The target was an ANTAR domain-containing protein from Acuticoccus, possibly just one domain of it: MADAGPGRAALDRLTGPLENVAALLCFVAGDGWDEARADVIVRLHQVGNRRDVADAIRTAERTVRAEIDAATAIDHLADKLRRRLDGAERACITDMVSKVAYAGSNSSTRASRAVARLLKG

The starting design was a 63-residue minibinder: RFSGQLRVLKLLENGEIEEAIKQAERLIEYYSEPPEGESEEDKIVRAAVIKEAEQLLEKAKAA

Predicted complex (target, then binder):
Amino acid sequence: MADAGPGRAALDRLTGPLENVAALLCFVAGDGWDEARADVIVRLHQVGNRRDVADAIRTAERTVRAEIDAATAIDHLADKLRRRLDGAERACITDMVSKVAYAGSNSSTRASRAVARLLKG
Amino acid sequence: RFSGQLRVLKLLENGEIEEAIKQAERLIEYYSEPPEGESEEDKIVRAAVIKEAEQLLEKAKAA
């Protein structure tokens, strides 16, 4: 994988699936993140414990601020999750992505992009 | 990898109803204990998670 700069390195440092999901949702929500954040936290508690969710959100917010192209980040994160998660897990994450699709001005397009990647193959 | 409510849903899908009930009850018990220094925002999240776990428990009991 070619190093496209500090942004790609930040994405590659996300090791756990919960961190990757939180980052994906943050990129999809975009300018709507501040309003969507509490609901995303509730959603993530469905699949992770308190400490892991808090850590994942903190890391995702740091990662998004690394000036990464959102479309590139979404493709990377969704492909990574698709390869690591089973069908039920991917369906769960797809549902979460759909719920942030109305958060920000570009969230609908970004959500469609993410879902297409998560459901590939 | 993932845990929590998704684990309960997978148990229900596999027909393991009694284990699904047990795990849903564990979720409710876990989240019913407030953490030290809980903020008002944290209280709201915890209440929402408990409500969802209770709905999941009802679903499991009806299965």

The site centered on the target's helix from Arg37 to Val47 and the loop after it, leading to Arg50. Alongside lay a largely hydrophobic patch of Pro17, Val47, Leu85 and Ile93, bordered by Asp86 and Glu89. The binder's N-terminus covered this patch, the end of its second helix met target His45 and Arg50, and its third helix ran along the target from Arg37 to His45. All structures and effects on binding described here were computed, and none was measured. Each step edited the current lead and was compared with it.

## Step 1: Y30D

Y30D, in the binder's second helix, ranked higher and became the current lead. The tyrosine had rested against target Arg50. The aspartate instead made a backbone hydrogen bond to that arginine, while binder Pro35 lost contact with it. An acid beside a positive charge was plausibly favorable, although no salt bridge appeared in this model.

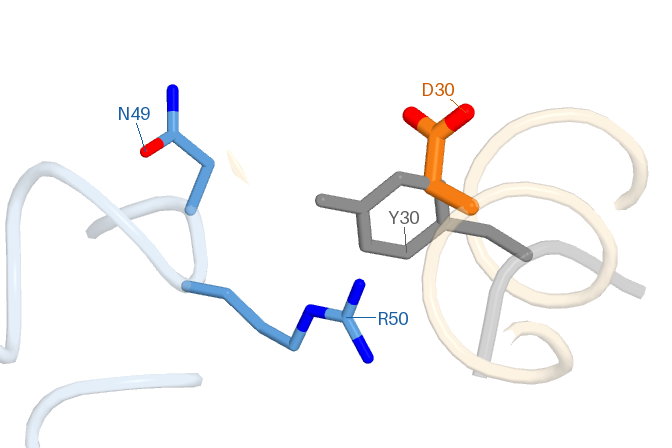
Y30D beside target Asn49 and Arg50, with the old side chain in gray, the new one in orange and target residues in blue. Each close-up shows one of several predicted models, with close polar atoms joined by dashes; some don't hold up in repeat predictions, and the text doesn't count them.

## Step 2: E41Y

E41Y, in the third helix, was predicted to weaken binding and was dropped. Tyr41 still touched target Ala38 and hydrogen-bonded to its backbone, but the glutamate's salt bridge to target Arg37 was gone. Binder Val45 also left target Ile41. The new hydrogen bond apparently could not replace the ion pair.

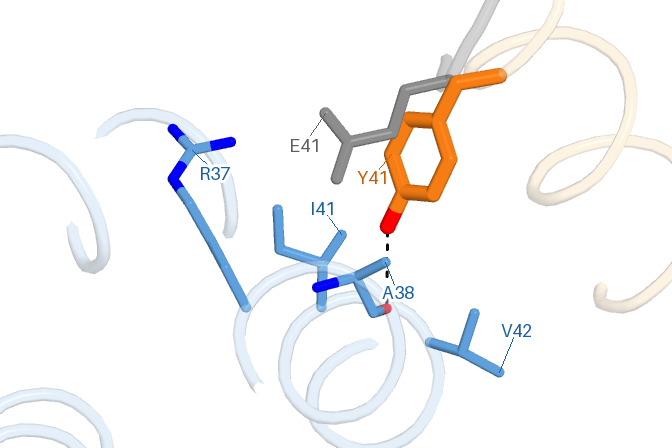
E41Y with target Arg37, Ala38, Ile41 and Val42.

## Step 3: L6T and V49H

Combining L6T in the first helix with V49H in the third gave a large predicted loss, and the lead stood. Binder Leu6 had lain against target Val47 and Glu89, and binder Val49 against target His45. Both edits made nonpolar contact residues more polar, but the variant could not be placed reliably, and their effects could not be separated.

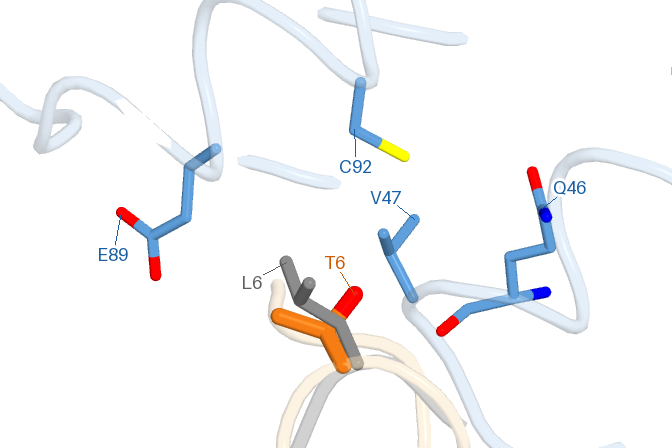
L6T, superimposed on the earlier design's pose, with target Gln46, Val47, Glu89 and Cys92.

## Step 4: Q5T and L6A

Q5T with L6A, neighbors in the first helix, ranked lower and was set aside. Thr5 lost the glutamine's backbone hydrogen bond and packing with target Gln46. Ala6 kept its own backbone bond to Gln46 but no longer reached target Val47 or Glu89. Binder Lys10 also lost its salt bridge to Glu89, and Phe2 its contact with target Val21. A new hydrogen bond from binder Glu52 to Gln46 seemingly did not make up for the thinner interface.

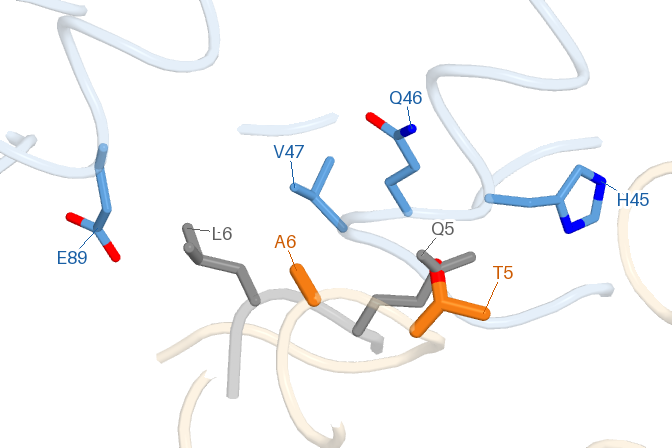
L6A and Q5T with target His45, Gln46, Val47 and Glu89.

## Step 5: F2M and L6R

The predicted effect of F2M with L6R was strongly negative, so neither was kept. Phe2, in the binder's N-terminal loop, had spanned target Pro17, Val21, Val47, Leu85, Glu89 and Ile93, with Leu6 sharing Val47 and Glu89. Losing the ring or adding a charge could each have disturbed this cluster, but the docking was too uncertain to tell.

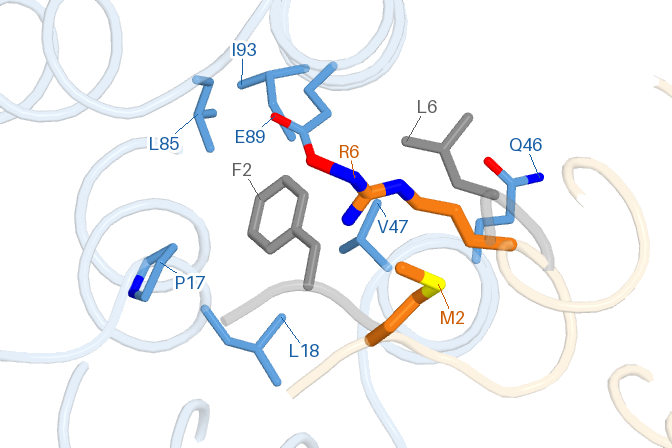
F2M and L6R amid target Pro17, Val47, Leu85, Glu89 and Ile93.

## Step 6: G4N

G4N, just before the first helix, was predicted to boost binding and joined the lead. The glycine had only grazed target His45 and Gln46. Asn4 hydrogen-bonded to the backbone of target His45 and Gly48 and lay against Val47 and Gly48. An amide is well suited to the exposed backbone groups where a helix ends, which probably explained the gain. Elsewhere, binder Asp30 formed a salt bridge with target Arg50, although Tyr31 lost a hydrogen bond to that residue's backbone.

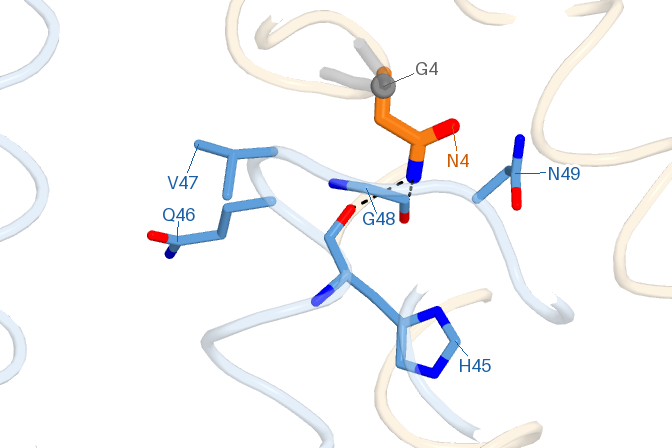
G4N beside the target segment from His45 to Asn49.

## Step 7: L6K

L6K on its own ranked far lower and was discarded. Lysine might seem a natural partner for target Glu89, but the leucine had also covered target Val47, and the variant had no dependable binding mode. A flexible, charged side chain may have been a poor fit so near the hydrophobic patch.

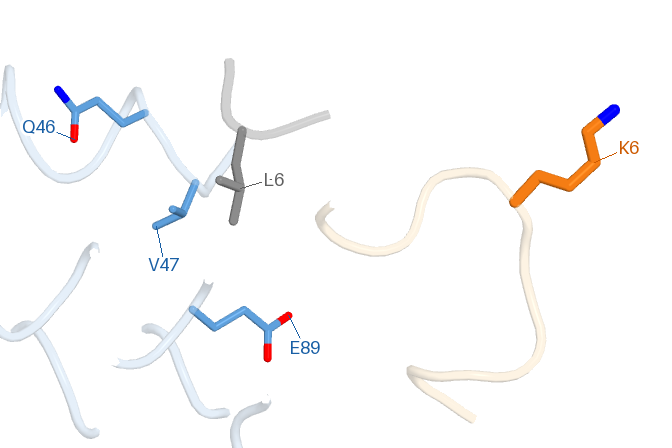
L6K, overlaid on the earlier design's pose, with target Gln46, Val47 and Glu89.

## Step 8: E52P

E52P, within the third helix, was predicted to diminish binding sharply and was not retained. Glu52 had formed a salt bridge with target Arg43, whereas proline made no lasting contact. Further away, binder Asp30 lost both interactions with target Arg50, and Tyr31 its packing with target His45. Proline lacks the backbone NH that a helix needs, so distortion may have compounded the loss of charge.

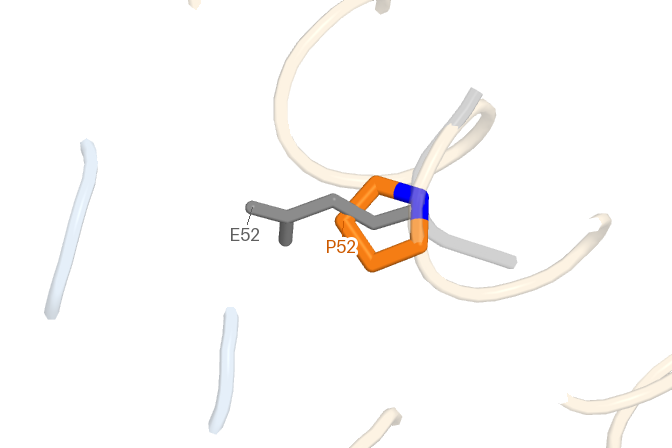
E52P, with the old binder laid onto the new pose and no target residue near enough to draw.

## Step 9: E33I and A48G

A large predicted loss followed E33I, in the loop after the second helix, together with A48G in the third. The lead was unchanged. Ile33 lacked the backbone hydrogen bond that Glu33 had made to target Arg50, and binder Asp30 lost its salt bridge there too. Gly48, without alanine's methyl group, hardly reached target Val42 and may have loosened the helix. Either edit could have been responsible.

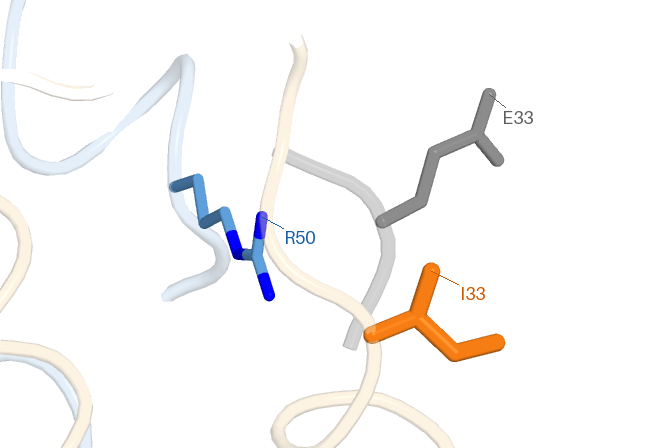
E33I next to target Arg50.

## Step 10: V49I

V49I ranked lower, so valine stayed in the third helix. Both side chains touched target Val42 and His45, but with isoleucine, binder Glu41 lost its salt bridge to target Arg37 and binder Val45 lost target Ile41. The extra carbon may have nudged the helix away from the target.

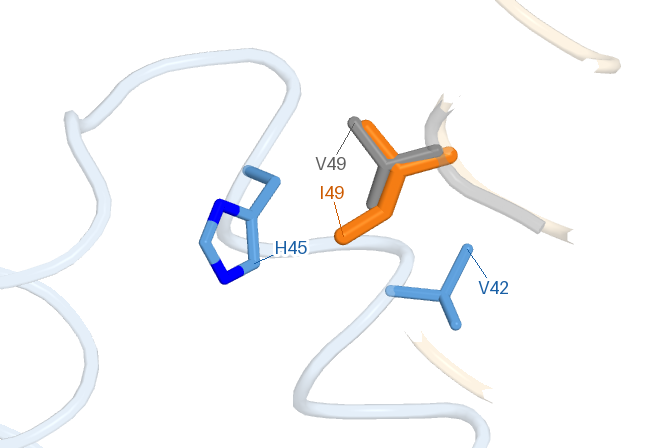
V49I against target Val42 and His45.

## Step 11: L6Y

L6Y was predicted to strengthen binding and was carried forward. Tyr6 kept the backbone hydrogen bond to target Gln46 and the contact with Glu89, while exchanging Val47 for Cys92. Binder Phe2 also reached Cys92 and left Pro17. Ser3 gained a hydrogen bond to the backbone of target Val47, and Asn4 lost its packing but kept its hydrogen bonds. A broad ring with a polar tip probably suited this partly polar rim.

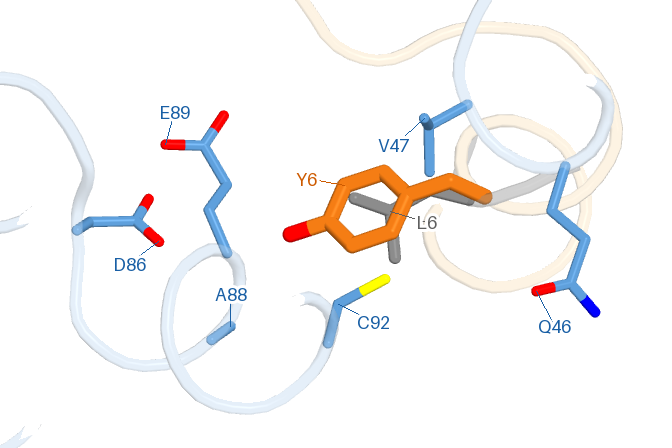
L6Y with target Gln46, Val47, Asp86, Ala88, Glu89 and Cys92.

## Step 12: K59I

K59I, late in the third helix, had a strongly negative predicted effect and was left out. Neither side chain made persistent contact with the target, and the only change was a new hydrogen bond from binder Glu52 to target Gln46. The contacts did not explain the result.

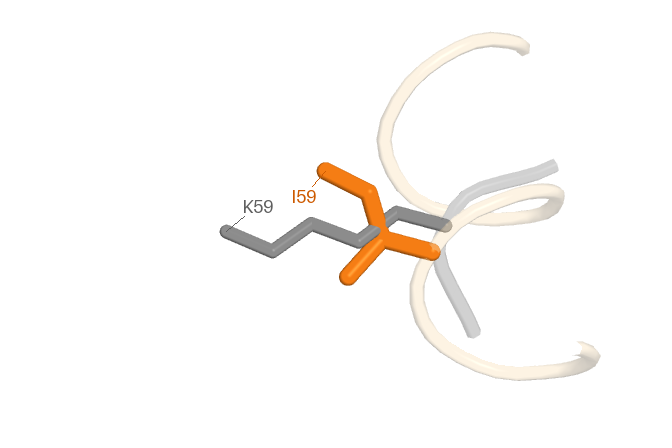
K59I, with no target residue close enough to show.

## Step 13: P34D

P34D, in the loop between the second and third helices, brought a predicted loss and was not adopted. The proline had only brushed target Arg50, and the aspartate formed no stable contact despite its complementary charge. Proline may have mattered more for holding the loop's shape.

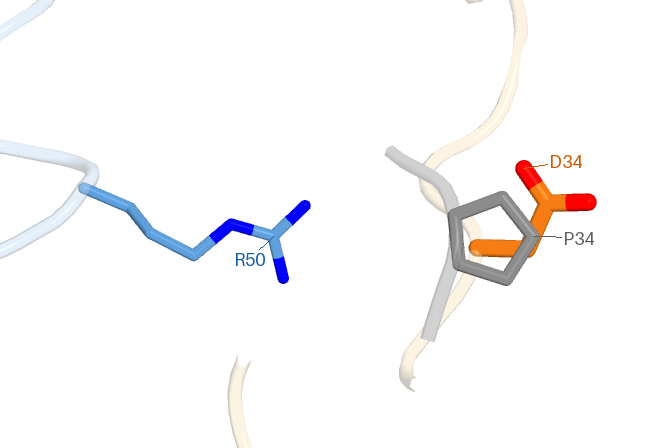
P34D near target Arg50.

## Step 14: F2Y

F2Y ranked far lower, and phenylalanine remained. Binder Phe2 had nestled among target Val47, Leu85, Glu89, Cys92 and Ile93, but with one added hydroxyl the complex could no longer be modelled with confidence. This mostly nonpolar pocket may have offered the hydroxyl neither room nor a partner.

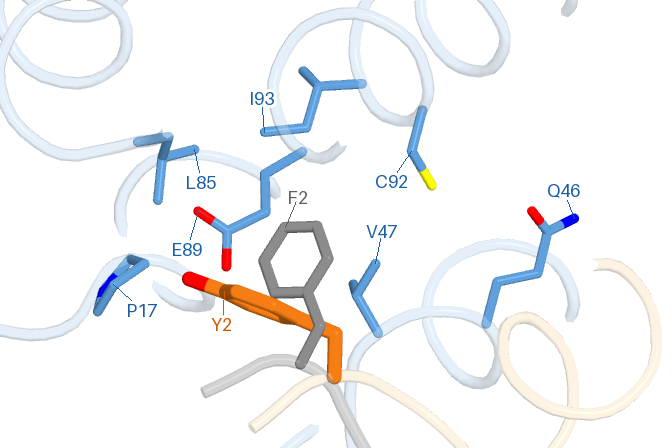
F2Y among target Val47, Leu85, Glu89, Cys92 and Ile93.

## Step 15: R1M

R1M, at the binder's N-terminus, was predicted to weaken binding greatly and was dropped. Arg1 had skimmed target Val47, and Met1 made similarly marginal contact with target Glu89. Losing a positive charge near that acid might have mattered, but no salt bridge had been present, and the contacts left the size of the loss unexplained.

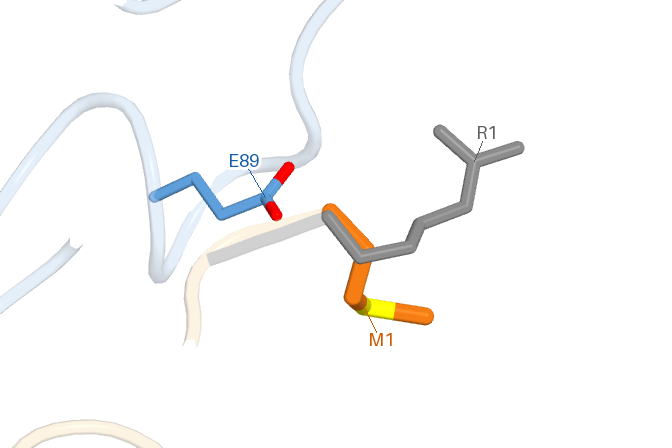
R1M near target Glu89.

## Step 16: R1M and K59I

Together, R1M and K59I again ranked far below the current lead, which stood. This time Met1 settled against target Pro17 and binder Asn4 regained its packing with target Gly48, while Ile59 stayed off the interface. The added contacts did not rescue two edits that had each fared badly alone.

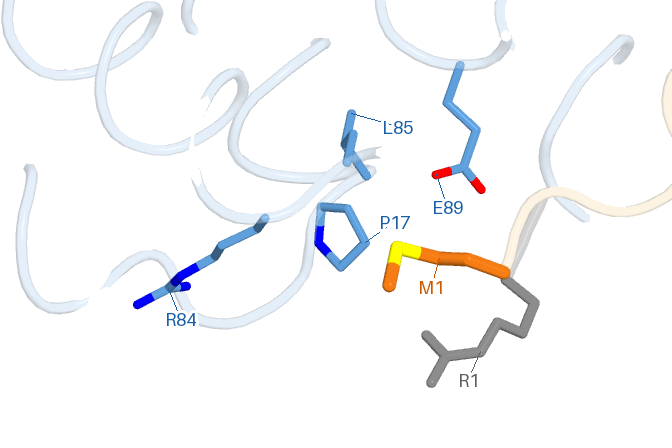
R1M with target Pro17, Arg84, Leu85 and Glu89.

## Step 17: E41Q

E41Q produced a large predicted loss, so the glutamate was retained. Glutamine has nearly the same shape but no charge, and it lost the salt bridge to target Arg37 and most of the contact with Ala38. Together with E41Y, this suggested that the position needed its negative charge.

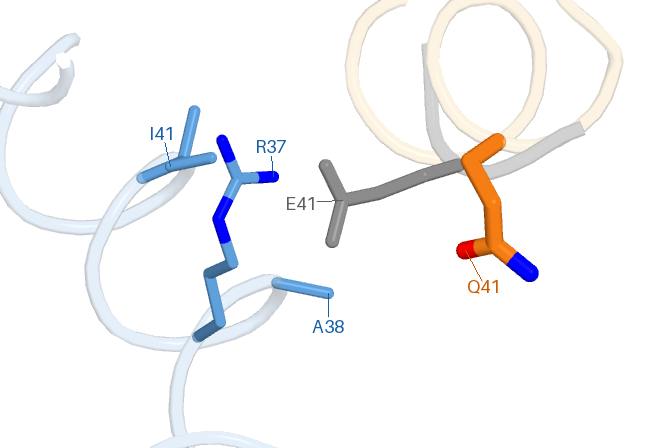
E41Q with target Arg37, Ala38 and Ile41.

## Step 18: D30R

D30R was predicted to diminish binding severely and was discarded. The backbone hydrogen bond to target Arg50 survived, but the salt bridge gave way to two neighboring positive charges. Charge therefore seemed decisive here, consistent with aspartate's earlier advantage over tyrosine.

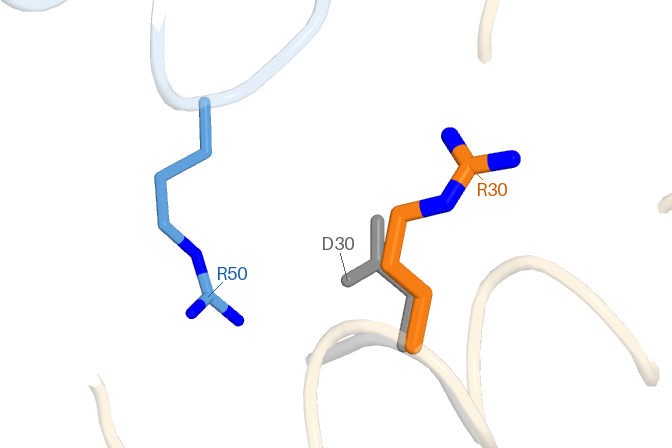
D30R beside target Arg50.

## Step 19: I50L and E58A

I50L with E58A, both in the third helix, gave a predicted gain and became the current lead. Neither position held a contact with the target before or after, although binder Val49 picked up packing with target Val42. Leucine and alanine both favor helices and may have steadied this one, but neither edit was tested alone.

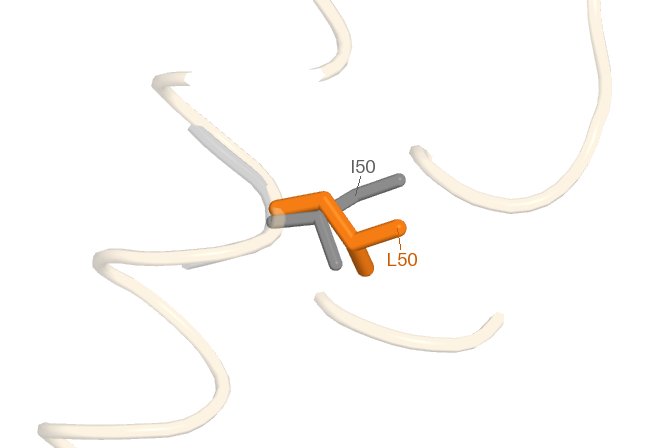
I50L, with no target residue within drawing range.

## What the target wants

The best design carried G4N, L6Y, Y30D, I50L and E58A, and ranked far higher than the start, with a confidently predicted interface: RFSNQYRVLKLLENGEIEEAIKQAERLIEDYSEPPEGESEEDKIVRAAVLKEAEQLLAKAKAA

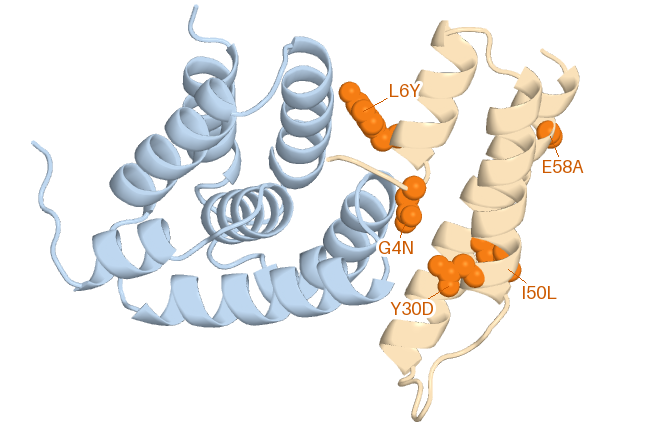
The final complex, with the target in pale blue, the binder in pale orange and side chains that differ from the start as orange spheres.

The predictions favored an aromatic anchor at the binder's N-terminus: phenylalanine at position 2 among target Val47, Leu85, Cys92 and Ile93, and tyrosine at 6 against Glu89 and Cys92. Between them, Ser3, Asn4 and Gln5 hydrogen-bonded to the target backbone from His45 to Gly48, with asparagine preferred over glycine at 4.

They also favored acids facing the target's arginines, with binder Asp30 at Arg50, Glu41 at Arg37 and Glu52 at Arg43. Binder Tyr31 and the backbone of Glu33 completed the grip around target His45 and Arg50. Compact nonpolar side chains at binder positions 45, 48 and 49 covered target Val42 and its neighbors.

The changes to avoid, by these predictions, were a hydroxyl on the ring at binder position 2, lysine at 6, a positive charge at 30, a neutral residue at 41, extra bulk at 49 and proline at 52. Binder Arg1, Pro34 and Lys59 were also best kept, although they made little or no contact with the target.